# Designing a minibinder against a DUF3077 domain-containing protein

How does a small protein cover an oily surface while satisfying the polar groups around it? The site on this target, a DUF3077 domain-containing protein from Pseudomonadaceae, is largely helical and mixes aliphatic side chains with amides and charged groups. The starting binder, 64 residues long, meets it with three strands.

Target sequence: MPSGTTDSVPQALAAFNGLFTVRTDVTSGQLHDEAQLRQNAAVGMLHALSSASDLNTLENHLLLDCIMALRLLCSDAAALYAAACERSKAENLLQP

Starting binder: MKYEIIDAEFFDLMGTIWLVVAVENKENPDEQKLRVADDLTEEEAEELRDDEVLLEYVEKEIEN

This is the structural model for those sequences.
């Protein structure tokens, strides 16, 4: 396990308009796992929506909320993948 | 046409392009539809970014 006690360069998490940064003790592997989790959730939602037969009975605002949820999951996943890449570069620079 | 696109988004998930579209039936607003398409090529997705092309695509899918 790489050490999480050494300060890394702080990095913004892009999807949140600068509201969040990645904690210095989070590894690139952890960021990647969180990105994959969100991507897998989005894919699962897309499959469920594609196979559902009664979506037309939902109120319009709920359908729009489904699209927004997918946007958030995908935006979060992309930001986490990007953060994992940046953290991996920082981790490599700290290695002899 | 009797449908209007309320919202649409493309999702590129590692080599699979999905399209999710919410449409409203202007003649019967209580009827809403959500359409999901998967396995779009980049060319197909680019063509569907045109609102008129997208509406025609969705109307075919609803009526099938």
């Amino acid at each position: 396990m790489p050490s999480g006690t050494t300060d890394s360069v702080p990095q913004a998490l892009a999807a949140f308009n600068g509201l969040f940064t990645v904690r210095t003790d989070v590894t690139s592997g952890q960021l990647h796992d969180e990105a994959q989790l969100r991507q897998n959730a989005a894919v699962g939602m897309l499959h469920a929506l594609s196979s559902a037969s009664d979506l037309n009975t939902l109120e319009n605002h709920l359908l729009l909320d489904c699209i927004m949820a997918l946007r958030l999951l995908c935006s979060d996943a992309a930001a986490l993948y990007a953060a994992a890449c940046e953290r991996s570069k920082a981790e490599n620079l700290l290695q002899p | 046409m009797k449908y209007e696109i309320i919202d649409a988004e493309f999702f590129d998930l590692m080599g699979t392009i999905w399209l999710v579209v919410a449409v409203e039936n202007k003649e019967n607003p209580d009827e809403q539809k959500l359409r999901v398409a998967d396995d779009l090529t980049e060319e197909e997705a680019e063509e569907l970014r045109d609102d008129e092309v997208l509406l025609e695509y969705v109307e075919k899918e609803i009526e099938n």

Every structure and binding effect described here is computed rather than measured. Mutations are always in the binder, and each candidate is made from and compared with the baseline, the best design so far.

1. What does I6E do? Predicted affinity is higher, and this candidate becomes the baseline. In the first strand, Ile6 rests against target Leu64, whereas Glu6 only grazes it, and binder Asp7 also loses touch with that leucine. These lost contacts do not explain the gain.

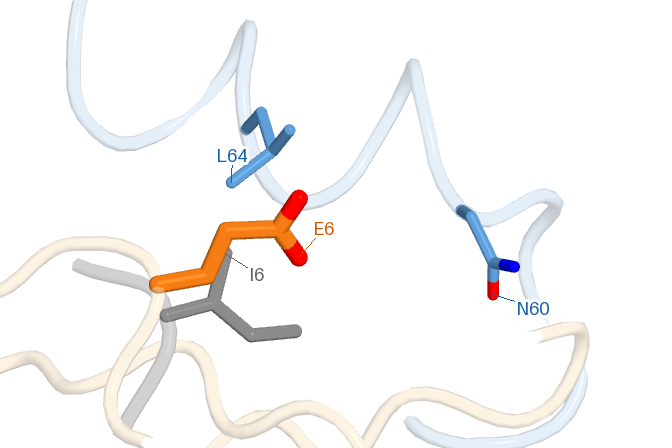
I6E beside target Asn60 and Leu64, with the old side chain gray, the new one orange and target residues blue. Only one of the repeated predictions is pictured each time, with dashes for its possible hydrogen bonds; the discussion ignores those that don't recur across predictions.

2. How does D7I+Q32D fare? Predicted affinity is far lower, and the binder cannot be placed reliably. In the baseline, Asp7 touches target Ile67 and forms a salt bridge with target Arg71, while Gln32 in the third strand meets target Asn60. Isoleucine cannot pair with a charge, a plausible cost, although either mutation could be responsible.

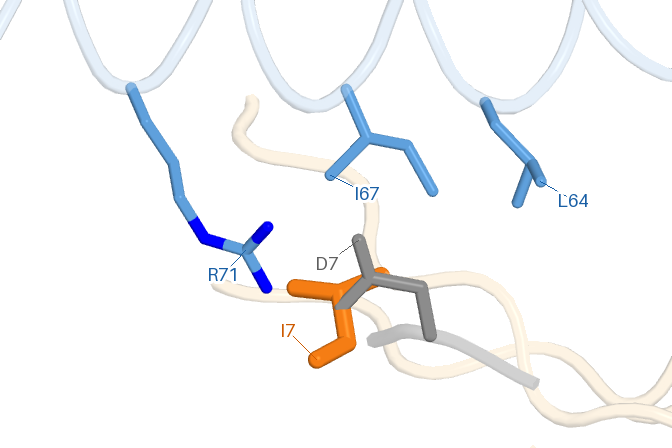
D7I laid onto the baseline pose, with target Leu64, Ile67 and Arg71.

3. What happens with V20W+Q32N? The candidate has much lower predicted affinity and no dependable pose. Val20, in the second strand, normally sits against target Ile67, where tryptophan may be too bulky. Shortening Gln32 could also compromise its contact with target Asn60.

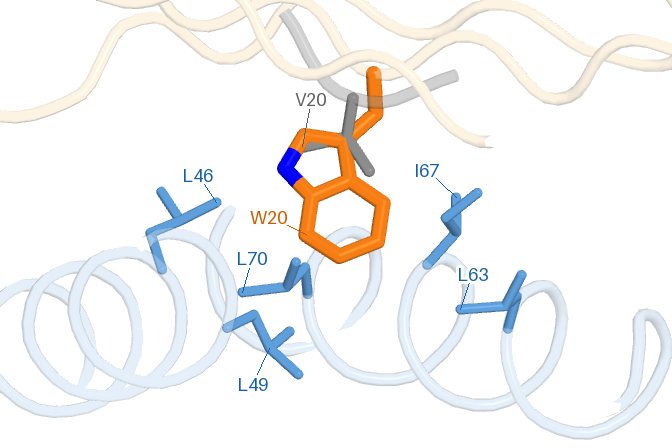
V20W among target Leu46, Leu49, Leu63, Ile67 and Leu70.

4. What is the effect of K33L+L34E? It lowers predicted affinity. Leu34 lies against target Leu49, Leu55, Leu63 and Ile67 and makes a backbone hydrogen bond to target Asn56; Glu34 keeps only Leu63. Leu33 gives up the lysine's contact with Asn56 and merely brushes Leu63. Putting a carboxylate in an oily patch is probably costly, because it sheds water without gaining a partner.

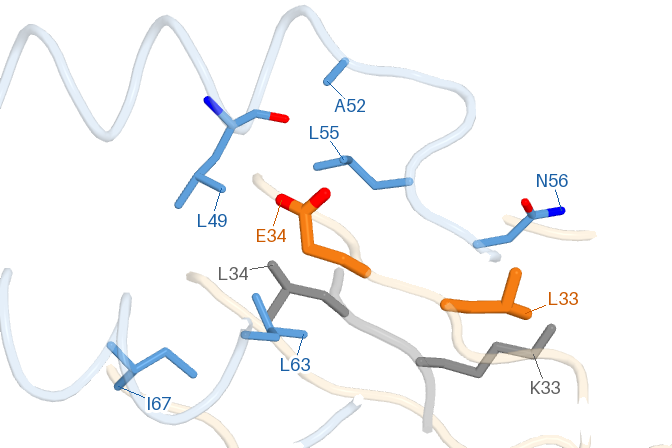
K33L+L34E with target Leu49, Leu55, Asn56, Leu63 and Ile67.

5. Does L13I+E31D change anything? Predicted affinity is about the same, so the baseline stays. Leu13 in the first strand contacts target Val43 and Cys74, and isoleucine keeps Val43 while trading Cys74 for target Gln39. Asp31 loses the glutamate's faint contact with target Asn60. These small exchanges may balance out.

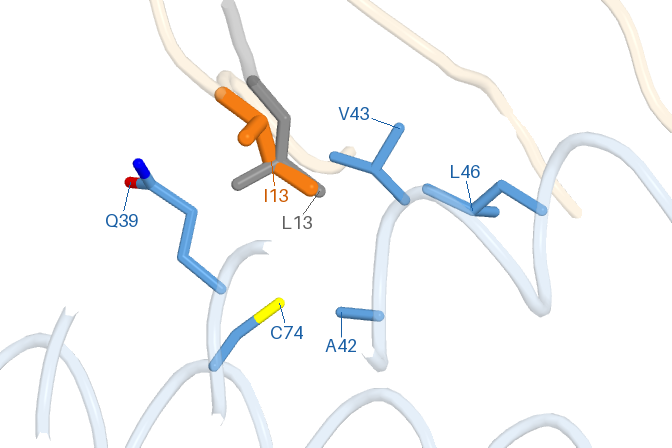
L13I near target Gln39, Val43 and Cys74.

6. What comes of D7E+D38L? Predicted affinity is lower. Glu7 keeps the salt bridge to target Arg71 but leans on target Leu64 instead of Ile67. Binder Ala8 loses its backbone hydrogen bond to Arg71, Glu9 its packing there, and Phe11 its contact with target Leu46, although Leu13 gains target Gln39. Loop position 38 has no lasting contact either way, so the longer acid at position 7 may be unsettling the strand.

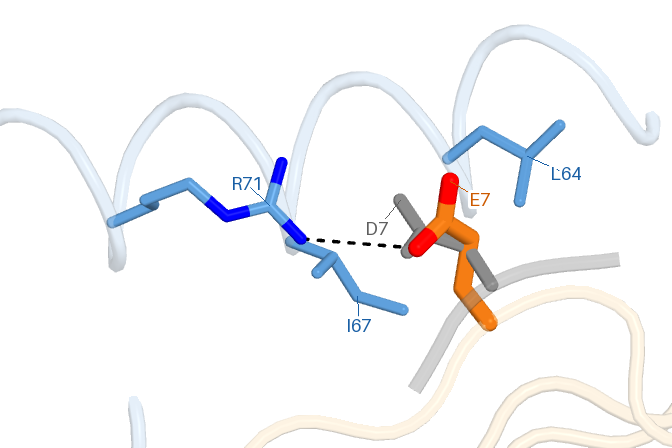
D7E beside target Leu64, Ile67 and Arg71.

7. How does L13H+D30E compare? Its predicted affinity is far lower, with no trustworthy placement. Histidine is more polar than Leu13 and may suit target Val43 and Cys74 poorly. The binder's loop residue Asp30 only skims target Asn60, making its mutation the less likely cause.

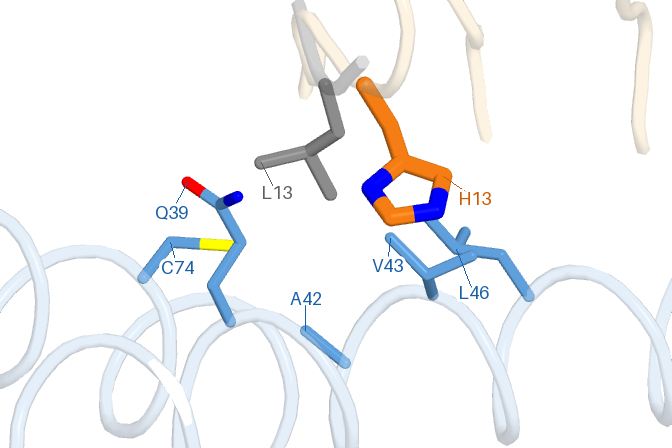
L13H laid onto the baseline pose, near target Ala42, Val43 and Cys74.

8. What about D7S+F11M? Predicted affinity drops sharply, and the pose is uncertain. Serine removes the charge that pairs with target Arg71. Methionine replaces a first-strand ring that spans target Leu46, Leu70, Arg71 and Cys74, and a flexible chain may cover that surface less well. The two effects cannot be separated.

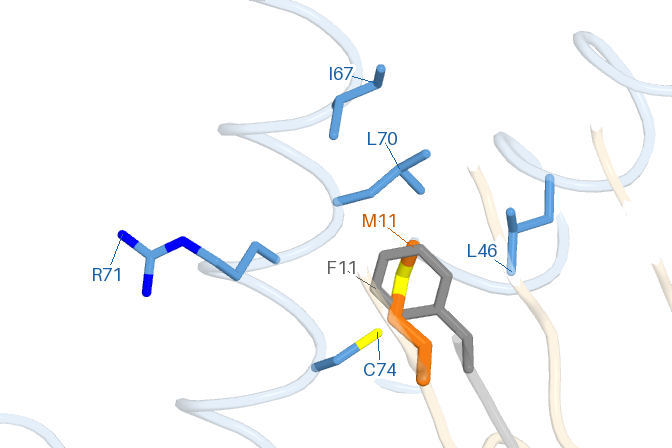
F11M among target Leu46, Leu70, Arg71 and Cys74.

9. Where does E6A+L13M lead? Predicted affinity is essentially unchanged, and neither mutation is kept. Ala6 grazes target Leu64 just as glutamate does. Met13 retains target Val43 and Cys74 and also reaches Gln39 and Leu46, so touching more of the target need not improve a design.

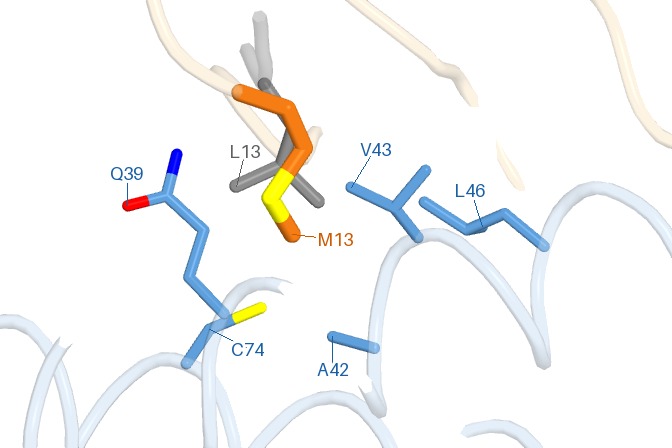
L13M with target Gln39, Val43, Leu46 and Cys74.

10. What does A8S+K33H do? Predicted affinity is higher, and both mutations enter the baseline. Ser8 preserves the backbone hydrogen bond to target Arg71. Where Lys33 simply rests against target Asn56, His33 forms a hydrogen bond with it, while binder Leu34 loses target Leu55. The new bond may help, but a contribution from serine cannot be excluded.

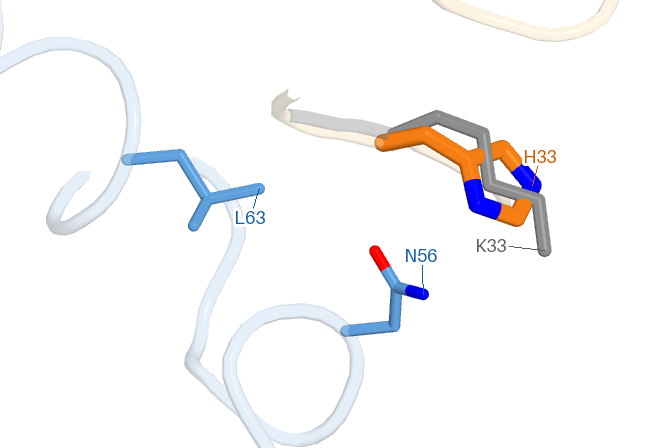
K33H beside target Asn56 and Leu63.

11. How does the binder respond to E9K+M14E? Predicted affinity is much lower, and the binder adopts a different pose. Glu9 forms a salt bridge with target Arg71, whereas Lys9 ends up against target Leu55. Loop residue Met14 contacts target Gln39, but Glu14 only brushes target Asn60. Repulsion between lysine and arginine could drive the move, as could losing the methionine's packing.

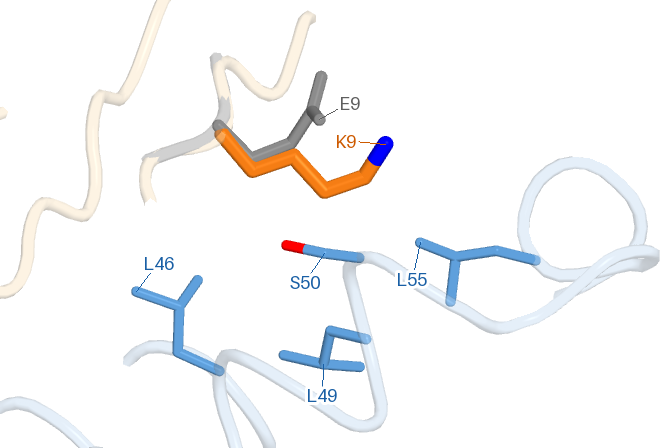
E9K with the old binder laid onto the new pose, near target Leu46, Leu49, Ser50 and Leu55.

12. What follows from E9D+F11D? Predicted affinity is far lower, and no reliable pose emerges. Asp9 retains the charge that Glu9 offers target Arg71. Asp11 is the more drastic change, placing a small acid where a ring covers target Leu46, Leu70 and Cys74, so it is the likelier cause.

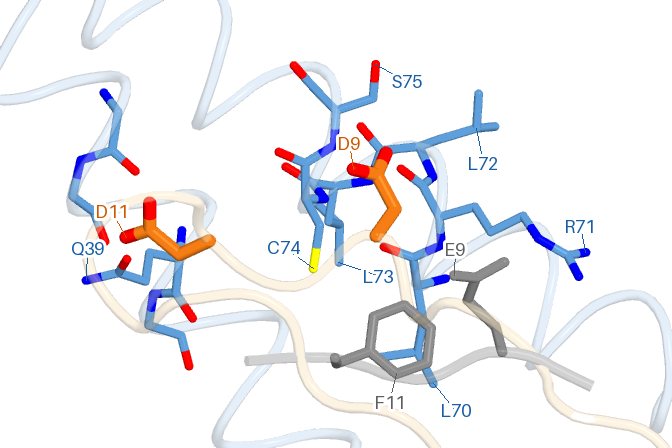
E9D+F11D laid onto the baseline pose, with target residues including Leu70, Arg71 and Cys74.

13. And D7Q+E9D? This pair gives much lower predicted affinity and leaves the binding geometry unresolved. Both acids that pair with target Arg71 change, one becoming neutral and the other shorter. Together with candidates 2 and 8, this suggests that the charge at position 7 matters, though it is never removed alone.

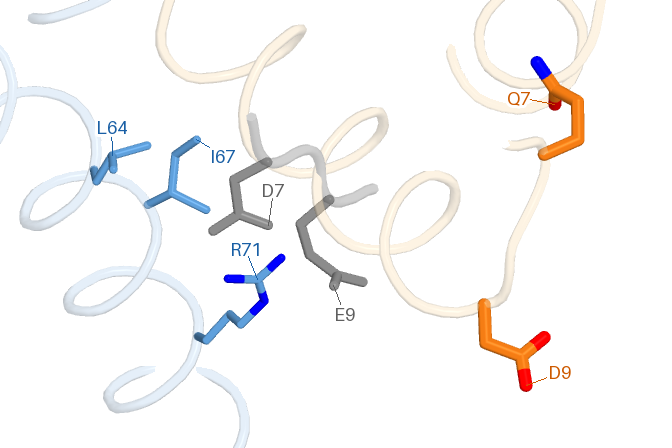
D7Q+E9D laid onto the baseline pose, beside target Leu64, Ile67 and Arg71.

14. How does H33K+K60E fare? Its predicted affinity is lower. Restoring Lys33 replaces the hydrogen bond to target Asn56 with simple packing, while binder Leu34 regains target Leu49, Leu55 and Ile67. Binder position 60, in the second helix, has no stable target contact before or after. This supports a role for His33, although the charge reversal could act indirectly.

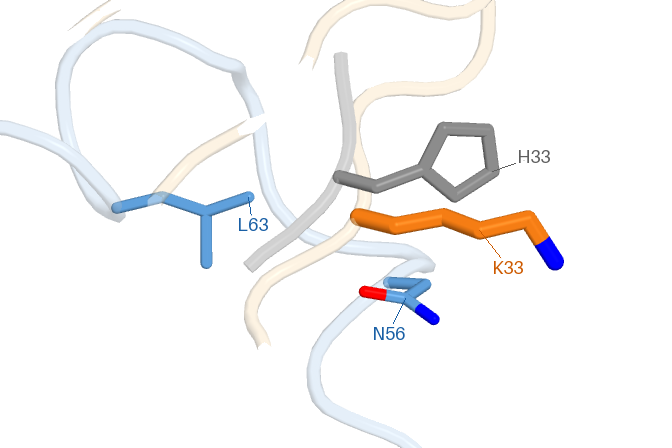
H33K beside target Asn56 and Leu63.

15. What does W18F do? Predicted affinity is far lower, and the binder has no convincing pose. Trp18, in the second strand, lies against target Leu46 and His47. Phenylalanine is also aromatic, but its smaller ring may cover them less effectively.

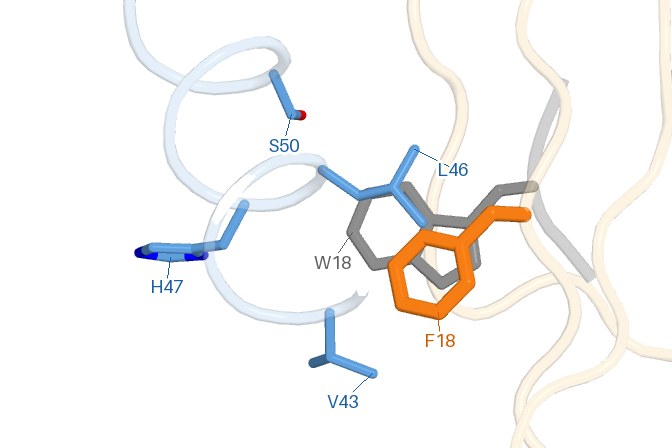
W18F near target Val43, Leu46, His47 and Ser50.

16. What about W18F+Q32E? Predicted affinity is lower than the baseline's. Phe18 keeps the tryptophan's contacts with target Leu46 and His47, and Glu32 meets target Asn60 as glutamine does. Both Phe18 candidates point to a preference for tryptophan, but the contacts do not explain why this one loses less, so the size of that preference is uncertain.

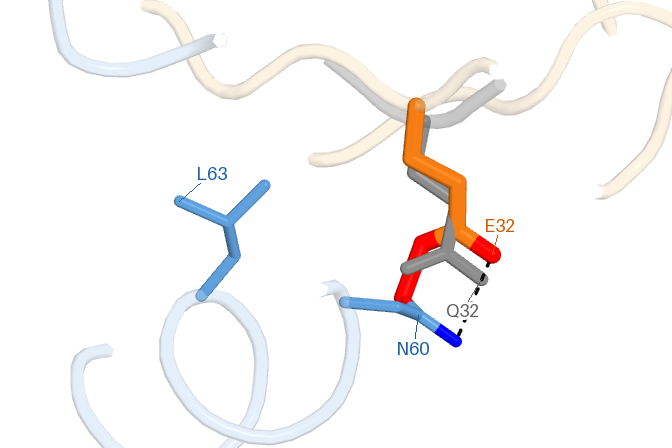
Q32E beside target Asn60 and Leu63.

17. How does H33R+L34I compare? It comes out lower in predicted affinity. Arg33 scarcely reaches target Asn56, losing the histidine's hydrogen bond, and Ile34 contacts target Leu49 and Leu55 instead of Leu63. Either the lost bond or isoleucine's branching near the backbone might account for the result.

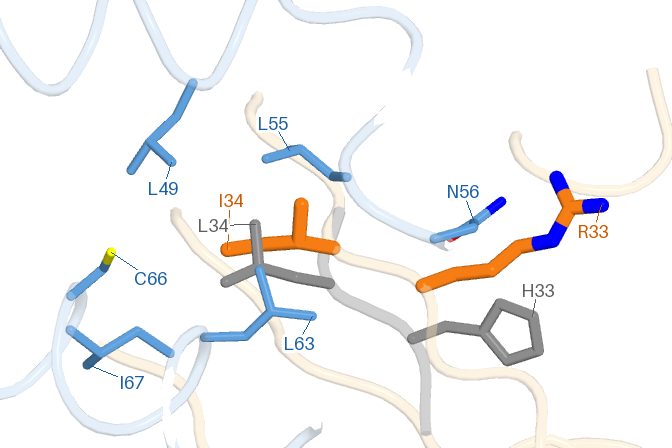
H33R+L34I with target Leu49, Leu55, Asn56 and Leu63.

18. What happens with E9D+E63A? Predicted affinity is higher, and both mutations are carried forward. Like glutamate, Asp9 lies against target Arg71 and forms a salt bridge with it. Binder position 63, in the second helix, makes no lasting target contact in either form. A shorter acid may pay less to hold still, but the contacts do not reveal which mutation helps. The result also suggests that F11D and D7Q drive the losses in candidates 12 and 13.

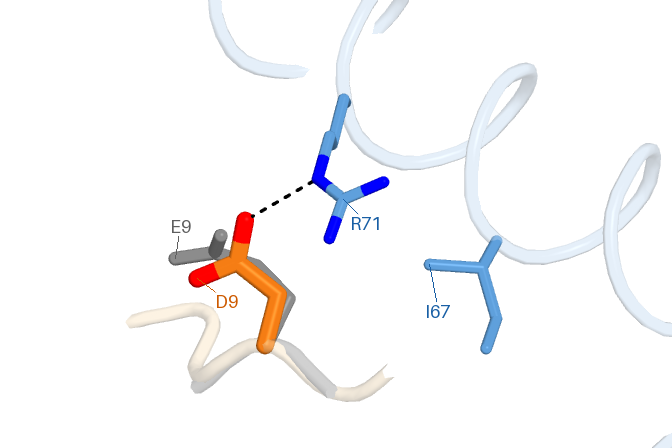
E9D beside target Ile67 and Arg71.

19. What is the effect of H33S+L34F? Predicted affinity is far lower. His33 rests against target Asn56, which serine hardly reaches. Phe34 keeps target Leu63 and adds Leu49, Leu55 and Ile67. The ring may crowd this patch, or its extra packing may fail to repay the loss at position 33.

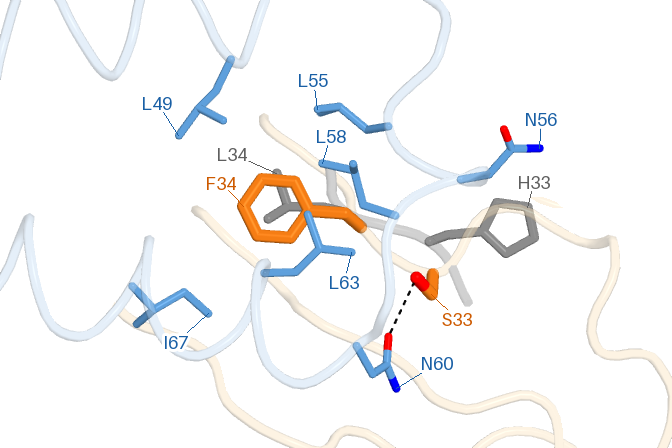
H33S+L34F among target Leu49, Leu55, Asn56, Leu63 and Ile67.

The best design is candidate 18, which carries I6E+A8S+E9D+K33H+E63A. Its predicted affinity is far higher than the starting binder's, and its interface is modelled with moderate confidence.

Final binder: MKYEIEDSDFFDLMGTIWLVVAVENKENPDEQHLRVADDLTEEEAEELRDDEVLLEYVEKEIAN

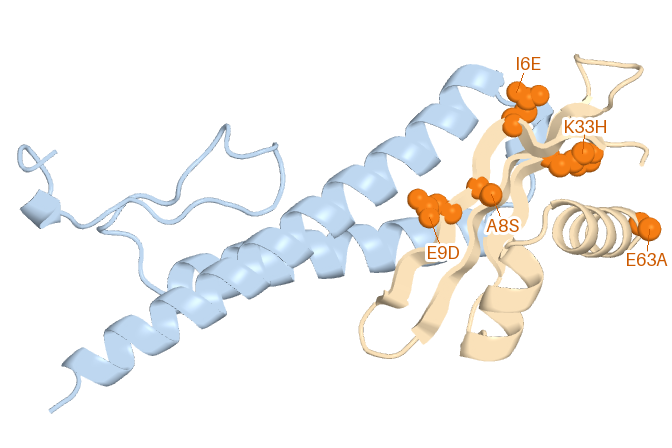
The final complex, with the target pale blue, the binder pale orange and side chains that differ from the start as orange spheres.

Against this target, the predictions favor a first strand that grips target Arg71, with aspartates at binder positions 7 and 9 and a backbone hydrogen bond from position 8. Beside these, they favor broad aromatic side chains: Phe11 over target Leu46, Leu70 and Cys74, and Trp18 against target Leu46 and His47. Position 13, near target Val43, appears to accept leucine, isoleucine or methionine.

The remaining nonpolar contacts come from binder Met14 on target Gln39 and Val43, Val20 on Ile67, Leu34 on Leu63, and Val36 on Leu49 and Ser50. At the polar edge, the favored design sets Gln32 against target Asn60, hydrogen bonding to its backbone, and His33 against target Asn56, though that hydrogen bond is absent from the final model. Position 6 does not need a large hydrophobic side chain.

The predictions disfavor neutralizing or lengthening Asp7, placing a positive charge at 9, putting polar groups at 11, 13 or 34, shrinking Trp18, and adding bulky rings at 20 or 34. Most of these cautions come from paired mutations, so the blame on any one position remains an inference.